# Substitutions in a nanobody against an MmcQ/YjbR family protein

The target is an MmcQ/YjbR family DNA-binding protein from Streptosporangium, possibly just one domain of it. The site is a largely helical surface where acidic side chains lie beside hydrophobic ones, bordered by loops and the C-terminal tail.

Target sequence: MAVVDDVRALGIELERSYHAYVRGRLKFRVGQIVYAAFSVDESVMGFAFPKEERAALVVGDPRKFQMPAASELRFNWVHADLALLEPAEAREFVVDAWRMVVPNKLSRAYDLAHPDGPG

Starting nanobody: EVQLVESGGGLVRAGGSLRLSCAASLRNSTIVIMGMGWFRQDPGKEREFVAAIRIFGSRTSYPDSVKGRFTISKDNARNAVYLQMNNLKPEDTAVYYCAVSTIYTSRRESFAYWGQGTQVTVSS

Here is the predicted structure of the unmutated complex.
Amino acid sequence: MAVVDDVRALGIELERSYHAYVRGRLKFRVGQIVYAAFSVDESVMGFAFPKEERAALVVGDPRKFQMPAASELRFNWVHADLALLEPAEAREFVVDAWRMVVPNKLSRAYDLAHPDGPG
Amino acid sequence: EVQLVESGGGLVRAGGSLRLSCAASLRNSTIVIMGMGWFRQDPGKEREFVAAIRIFGSRTSYPDSVKGRFTISKDNARNAVYLQMNNLKPEDTAVYYCAVSTIYTSRRESFAYWGQGTQVTVSS
């Protein structure tokens, strides 16, 4: 079962990625774009995810995945309960969220350096 | 609880093409399919990874032995995956298995549900 510490290092290690804290909530950013964010108690991860596919993910497992708030529906964004993810899953979601906010060149460079994924 | 039905196998001459199809059926199941792929095996040999695709997103994966010749694609509405095999060689002869992962990961070990297989035979 995943916790924020399973993905915290990725928020620094991924190219151009850094941590930010806004009102006590951890966020992973590239430039000014937030691609992952955590609730104050760190139990919920919001992350960049294609909005065209989001409903299917949530309907498939609504305990694990949730639609974002109404004000967030226009963005490529979805929520997950970290405790219901495997650590490897949480890391994959973070890397894929990061891919959405960097050029394809960086995404491909990551794949060359990590042929088995983020671990 | 997950049933996979492969089709499209057969006999083809070297240099030819085949298109394999696989549809997943989720009878009495609450699992979410996260990835689909193809593996192949000759009798007496270890199973070889051939291709994988994520159901969410469009990321694909291939070994060097088929890269550039084989293309995996998906139809999410049908829970289906396809393998277009071009420029087939006799060494591509094998039973081809469709496989499904329910975990959002790149790891090949995550594939846990398997079809019965379809024979592909490539003659000289």

Numbering runs sequentially along each chain, without an antibody scheme. All structures and effects here come from comparing computer predictions, and none is measured. Each trial modifies the best design so far and is judged against it.

## Trial 1: I103R/R108E

With I103R/R108E in CDR3, the nanobody is predicted to bind far worse. Its Ile103 originally rests against target Glu89, while its Arg108 has no stable partner. The variant cannot be placed reliably, so the cause is unclear.

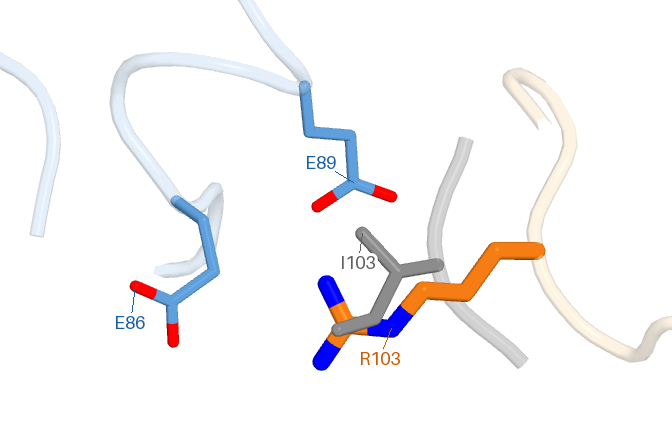
I103R near target Glu86 and Glu89, with the old side chain gray, the new one orange and the target blue. Throughout, dashed lines are the polar contacts of just the one model drawn; the description keeps to bonds found in a majority of the models.

## Trial 2: T105I

T105I makes a poorer predicted binder. In CDR3, Thr105 lies against target Glu92, and isoleucine also reaches Ala88 and Glu89. However, the binder's Ser106 loses its hydrogen bonds to Glu92, and its Met34 leaves target Phe65. The larger, nonpolar side chain may shift the loop at its neighbors' expense.

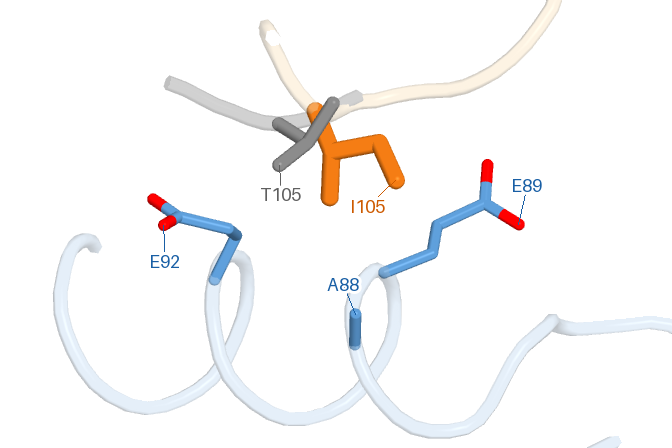
T105I with target Ala88, Glu89 and Glu92.

## Trial 3: T30I/I55V/F56Y

T30I/I55V/F56Y performs about the same in silico. Binder position 30 stays off the target, and position 55 only grazes target Glu53. In CDR2, Tyr56 keeps phenylalanine's contacts with target Ala56 and Leu57 but loses Phe49. The starting design remains the best so far.

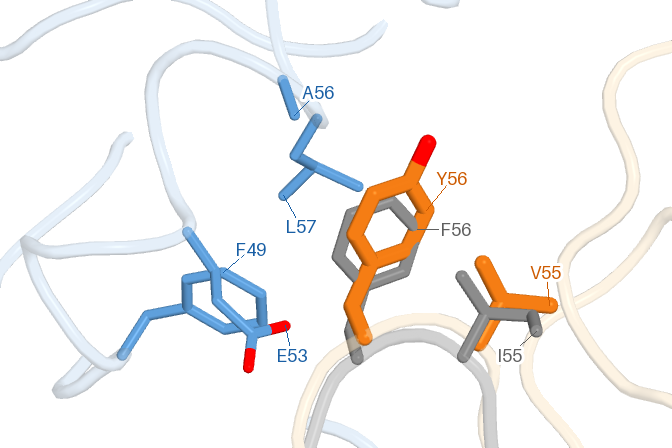
F56Y and I55V with target Phe49, Glu53, Ala56 and Leu57.

## Trial 4: Y104I/R107T

The Y104I/R107T variant is far less likely to bind, by the model. In CDR3, Tyr104 spans target Glu89, Glu92, Phe93 and Asp96, hydrogen-bonding to the last. Isoleucine, shorter and lacking a hydroxyl, loses Asp96 entirely. Binder Thr107 also gives up arginine's hydrogen bond to the backbone of target Gly119, so either change could be responsible.

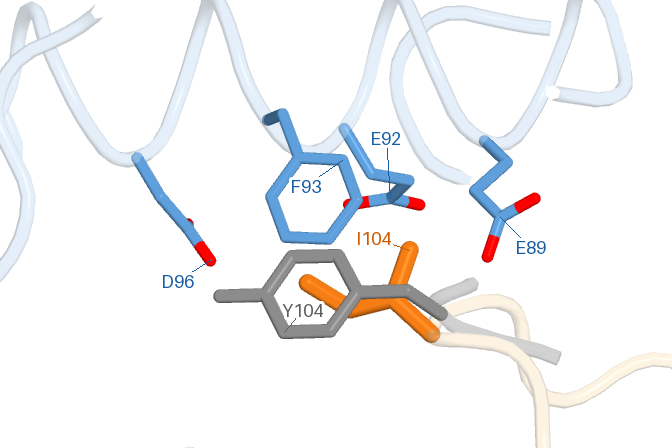
Y104I with target Glu89, Glu92, Phe93 and Asp96.

## Trial 5: G57V/T102V/Y104R

G57V/T102V/Y104R underperforms by a wide margin in silico. Besides Tyr104, it replaces the binder's Gly57, whose backbone hydrogen-bonds to target Glu53, and its Thr102, which brushes target Glu89. Valine restricts a backbone more than glycine does, but without a dependable modelled arrangement, no single cause can be assigned.

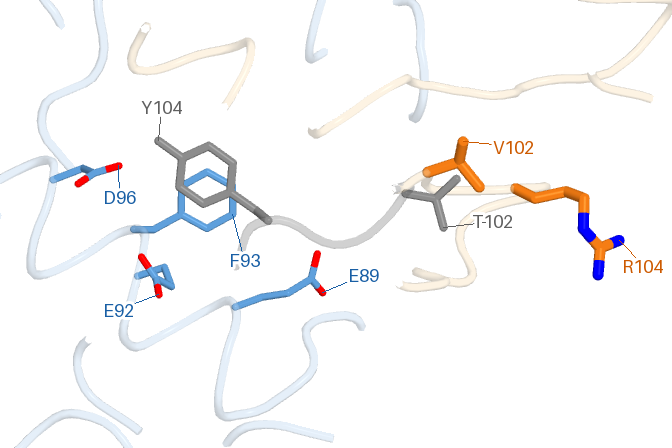
Y104R and T102V laid onto the earlier design's pose, with target Glu89, Glu92, Phe93 and Asp96.

## Trial 6: I55H/R107Y

I55H/R107Y is predicted to bind about as well as before. Binder His55 remains marginal to target Glu53, while Tyr107 trades target Gly119 for Ala88. The bond to Gly119 thus looks replaceable, which points toward the tyrosine substitution as the larger problem in trial 4.

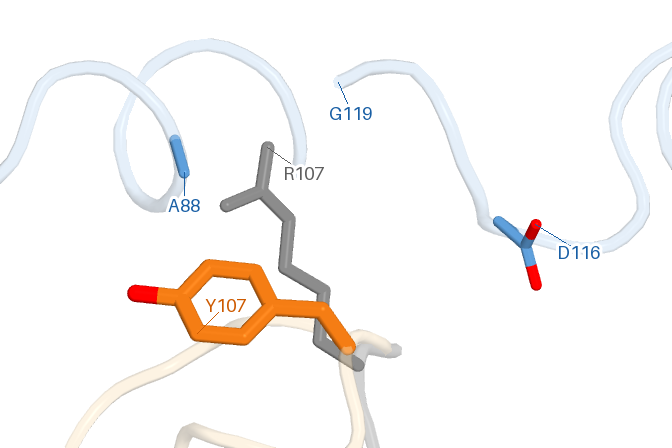
R107Y with target Ala88, Asp116 and Gly119.

## Trial 7: R54K/S106T

R54K/S106T gives a better predicted binder and becomes the best design so far. In CDR2, Lys54 retains arginine's salt bridges to target Glu92 and Asp96, a natural match for this acidic pair. Binder Thr106 loses serine's hydrogen bonds to Glu92. These contacts do not explain the gain.

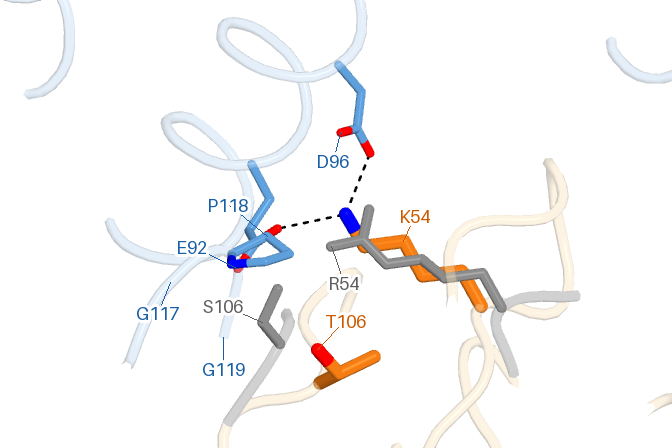
R54K and S106T with target Glu92, Asp96, Gly117, Pro118 and Gly119.

## Trial 8: T30S/V32I

T30S/V32I in CDR1 is about equally likely to bind, by the model. Binder Ser30 just reaches target Gly60, and Ile32 keeps valine's contact with Gly60 but loses Asp61. The pair is not carried forward.

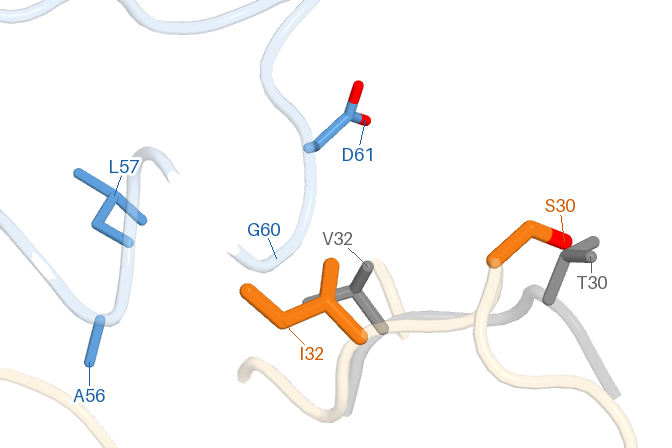
V32I and T30S with target Ala56, Leu57, Gly60 and Asp61.

## Trial 9: R59D

R59D is predicted to bind worse. In CDR2, Arg59 forms salt bridges with target Asp96 and Asp111, despite lying against target Arg99. Aspartate pairs with Arg99 instead, but forfeits those bridges and sits near the like charge of Asp96. The surrounding acids apparently matter more than the arginine.

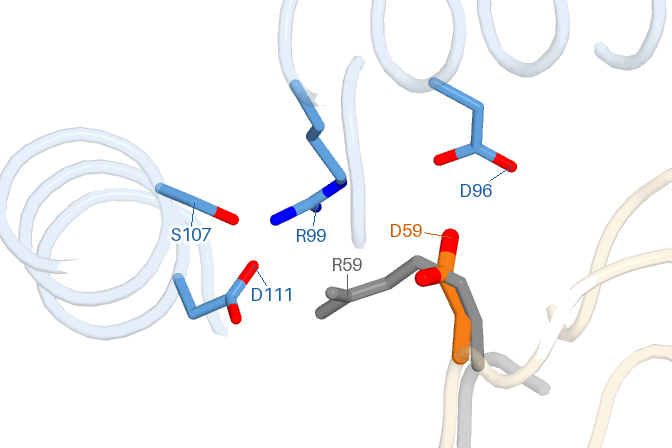
R59D with target Asp96, Arg99, Ser107 and Asp111.

## Trial 10: M34F

M34F underperforms in silico. Both side chains at this CDR1 position touch target Leu57 and Phe65, so the partners alone offer no explanation. Flexible methionine may fit this hydrophobic patch more easily than a rigid ring.

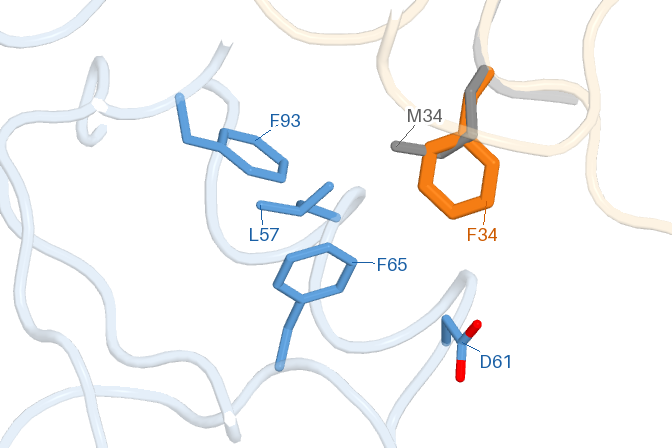
M34F with target Leu57, Asp61, Phe65 and Phe93.

## Trial 11: R59G/Y104S

R59G/Y104S is a much poorer predicted binder. Glycine removes the salt bridges at binder position 59. Binder Ser104 keeps the backbone hydrogen bond to target Glu89 and still touches Phe93, but loses Glu92 and Asp96. Both substitutions abandon Asp96, and their costs cannot be separated.

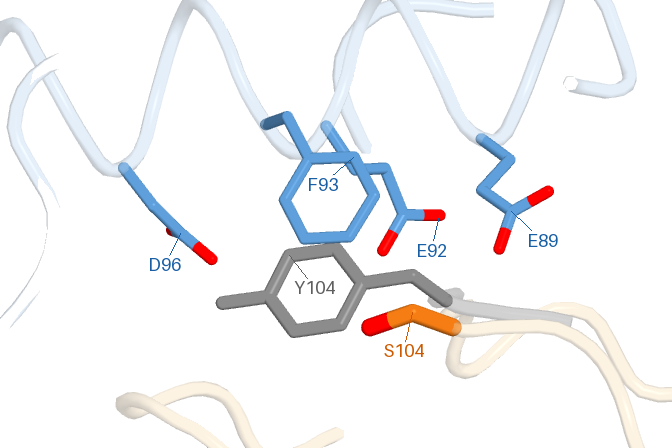
Y104S with target Glu89, Glu92, Phe93 and Asp96.

## Trial 12: G35I

G35I outperforms in silico and is carried forward. Neither residue at this CDR1 position makes lasting contact with the target, yet CDR3 adjusts: Tyr104 gains packing against target Glu89, Thr105 meets target Ala88, and Thr106 gains a backbone hydrogen bond to target Glu92. Meanwhile, Tyr104 stops packing against target Asp96, and binder Arg59 loses target Asp111. Isoleucine may act indirectly, supporting the loop from within the nanobody.

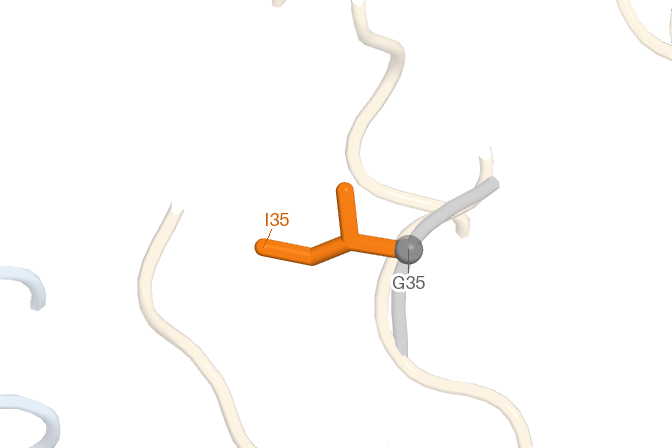
G35I, with no target residue close enough to be drawn.

## Trial 13: V32I/T105S/T106H

V32I/T105S/T106H is predicted to bind better and is now the best design so far. Binder Ile32 touches target Asp61 as well as Gly60. Ser105 stays against target Ala88 but drops threonine's hydrogen bond to Glu92. His106 preserves its position's hydrogen bonds to Glu92 and adds packing against it and target Gly117.

The binder's Arg107 also gains hydrogen bonds to the backbone of target Gly117 and Pro118. A closer hold on the tail is a plausible explanation, although no substitution is isolated.

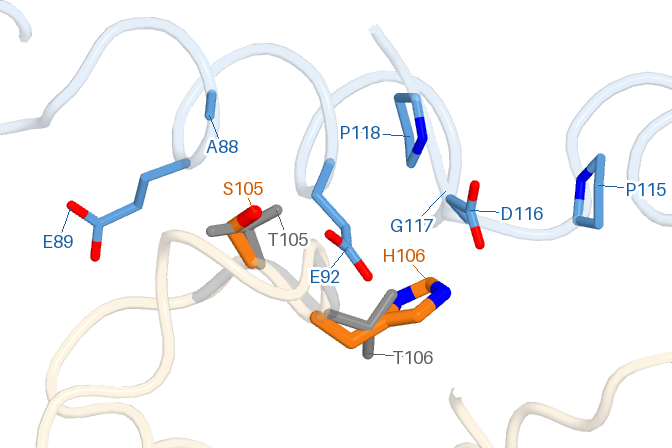
T106H and T105S with target Ala88, Glu89, Glu92 and Pro115 through Pro118.

## Trial 14: F56Y/S58A/H106N

F56Y/S58A/H106N is less likely to bind, by the model. Binder Tyr56 adds target Phe49, while Ala58 loses a faint contact with target Glu53. Asn106 keeps only the backbone hydrogen bond to target Glu92, and binder Arg107 loses its bonds to the tail. Since F56Y appeared without penalty in trial 3, losing histidine is the likelier cause.

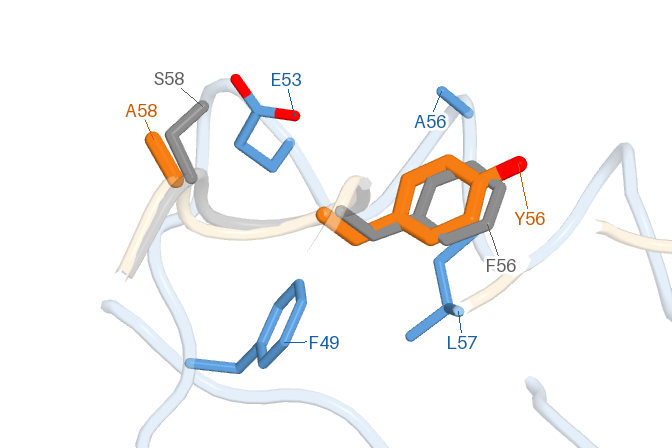
F56Y and S58A with target Phe49, Glu53, Ala56 and Leu57.

## Trial 15: S58I

S58I is a comparable predicted binder and is not kept. This CDR2 position loses its slight contact with target Glu53, and binder Arg107 loses its bond to target Gly117. Neither seems decisive.

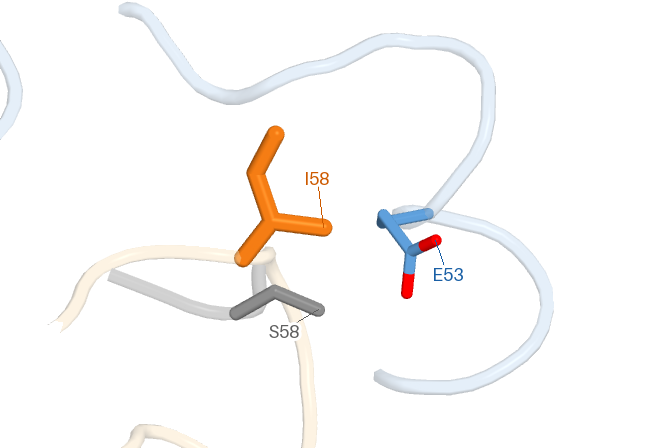
S58I with target Glu53.

## Trial 16: R59K/Y104V

With R59K/Y104V, the nanobody is predicted to bind much worse. Binder Lys59 stays positive but switches its salt bridge from target Asp96 to Asp111. Val104 still touches target Glu92 and Phe93 but misses Asp96, and binder His106 loses its backbone hydrogen bond to Glu92. Weakened contact with Asp96 is again a plausible cause, shared between the substitutions.

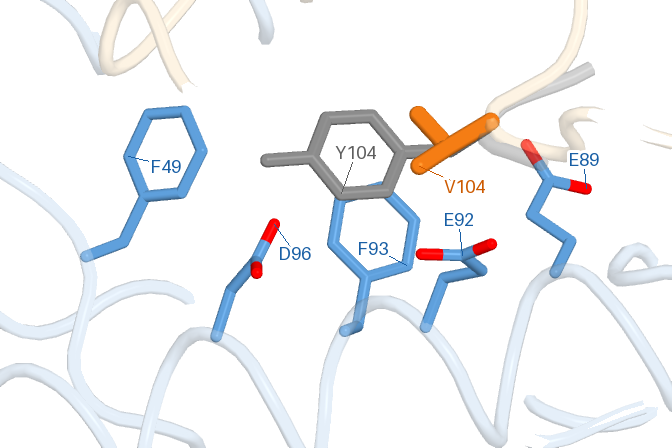
Y104V with target Phe49, Glu89, Glu92, Phe93 and Asp96.

## Trial 17: I103Y/S105R

I103Y/S105R underperforms severely in silico. Beforehand, binder Ile103 lies against target Glu86 and Glu89, and Ser105 against target Ala88. Larger side chains may crowd the helix, but the variant's placement is too uncertain to confirm this.

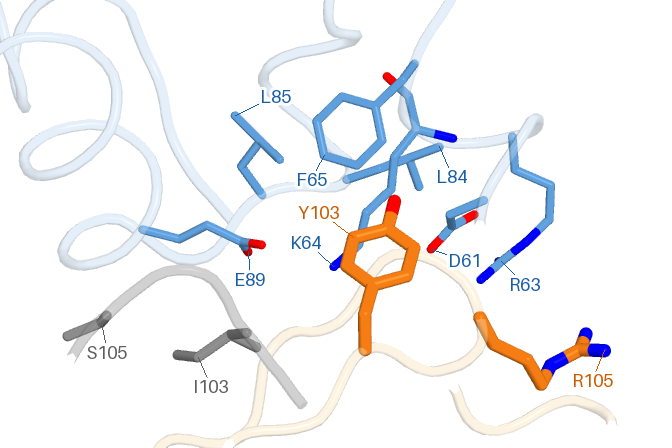
I103Y and S105R laid onto the earlier design's pose, with target residues including Lys64, Phe65, Leu85 and Glu89.

## The resulting design

The best design overall comes from trial 13 and carries V32I/G35I/R54K/T105S/T106H. It is predicted to bind far better than the starting nanobody, with a confidently modelled interface.

Final sequence: EVQLVESGGGLVRAGGSLRLSCAASLRNSTIIIMIMGWFRQDPGKEREFVAAIKIFGSRTSYPDSVKGRFTISKDNARNAVYLQMNNLKPEDTAVYYCAVSTIYSHRRESFAYWGQGTQVTVSS

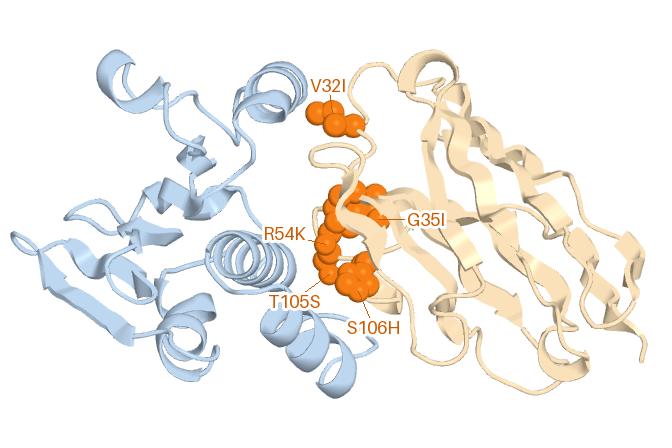
The final complex, with the target pale blue, the binder pale orange and side chains that differ from the start as orange spheres.

## What this target wants from a binder

The predictions favor an interface centered on the target helix bearing Glu89, Glu92, Phe93 and Asp96. Binder Tyr104 spans these with its ring and hydroxyl, and every variant replacing it fares far worse, though always alongside other changes. Positive side chains at binder positions 54 and 59 complement the acids, while His106 and Arg107 connect Glu92 and the tail.

On the hydrophobic side, the predictions favor flexible Met34 against target Phe65 and an aromatic residue at binder position 56 against target Ala56 and Leu57. Ile35 appears to help indirectly. Binder positions 30, 55 and 58 seem tolerant.

The model argues against aspartate at binder position 59, phenylalanine at 34 and anything larger than threonine at 105. With less certainty, it also favors keeping the binder's Gly57 and Ile103.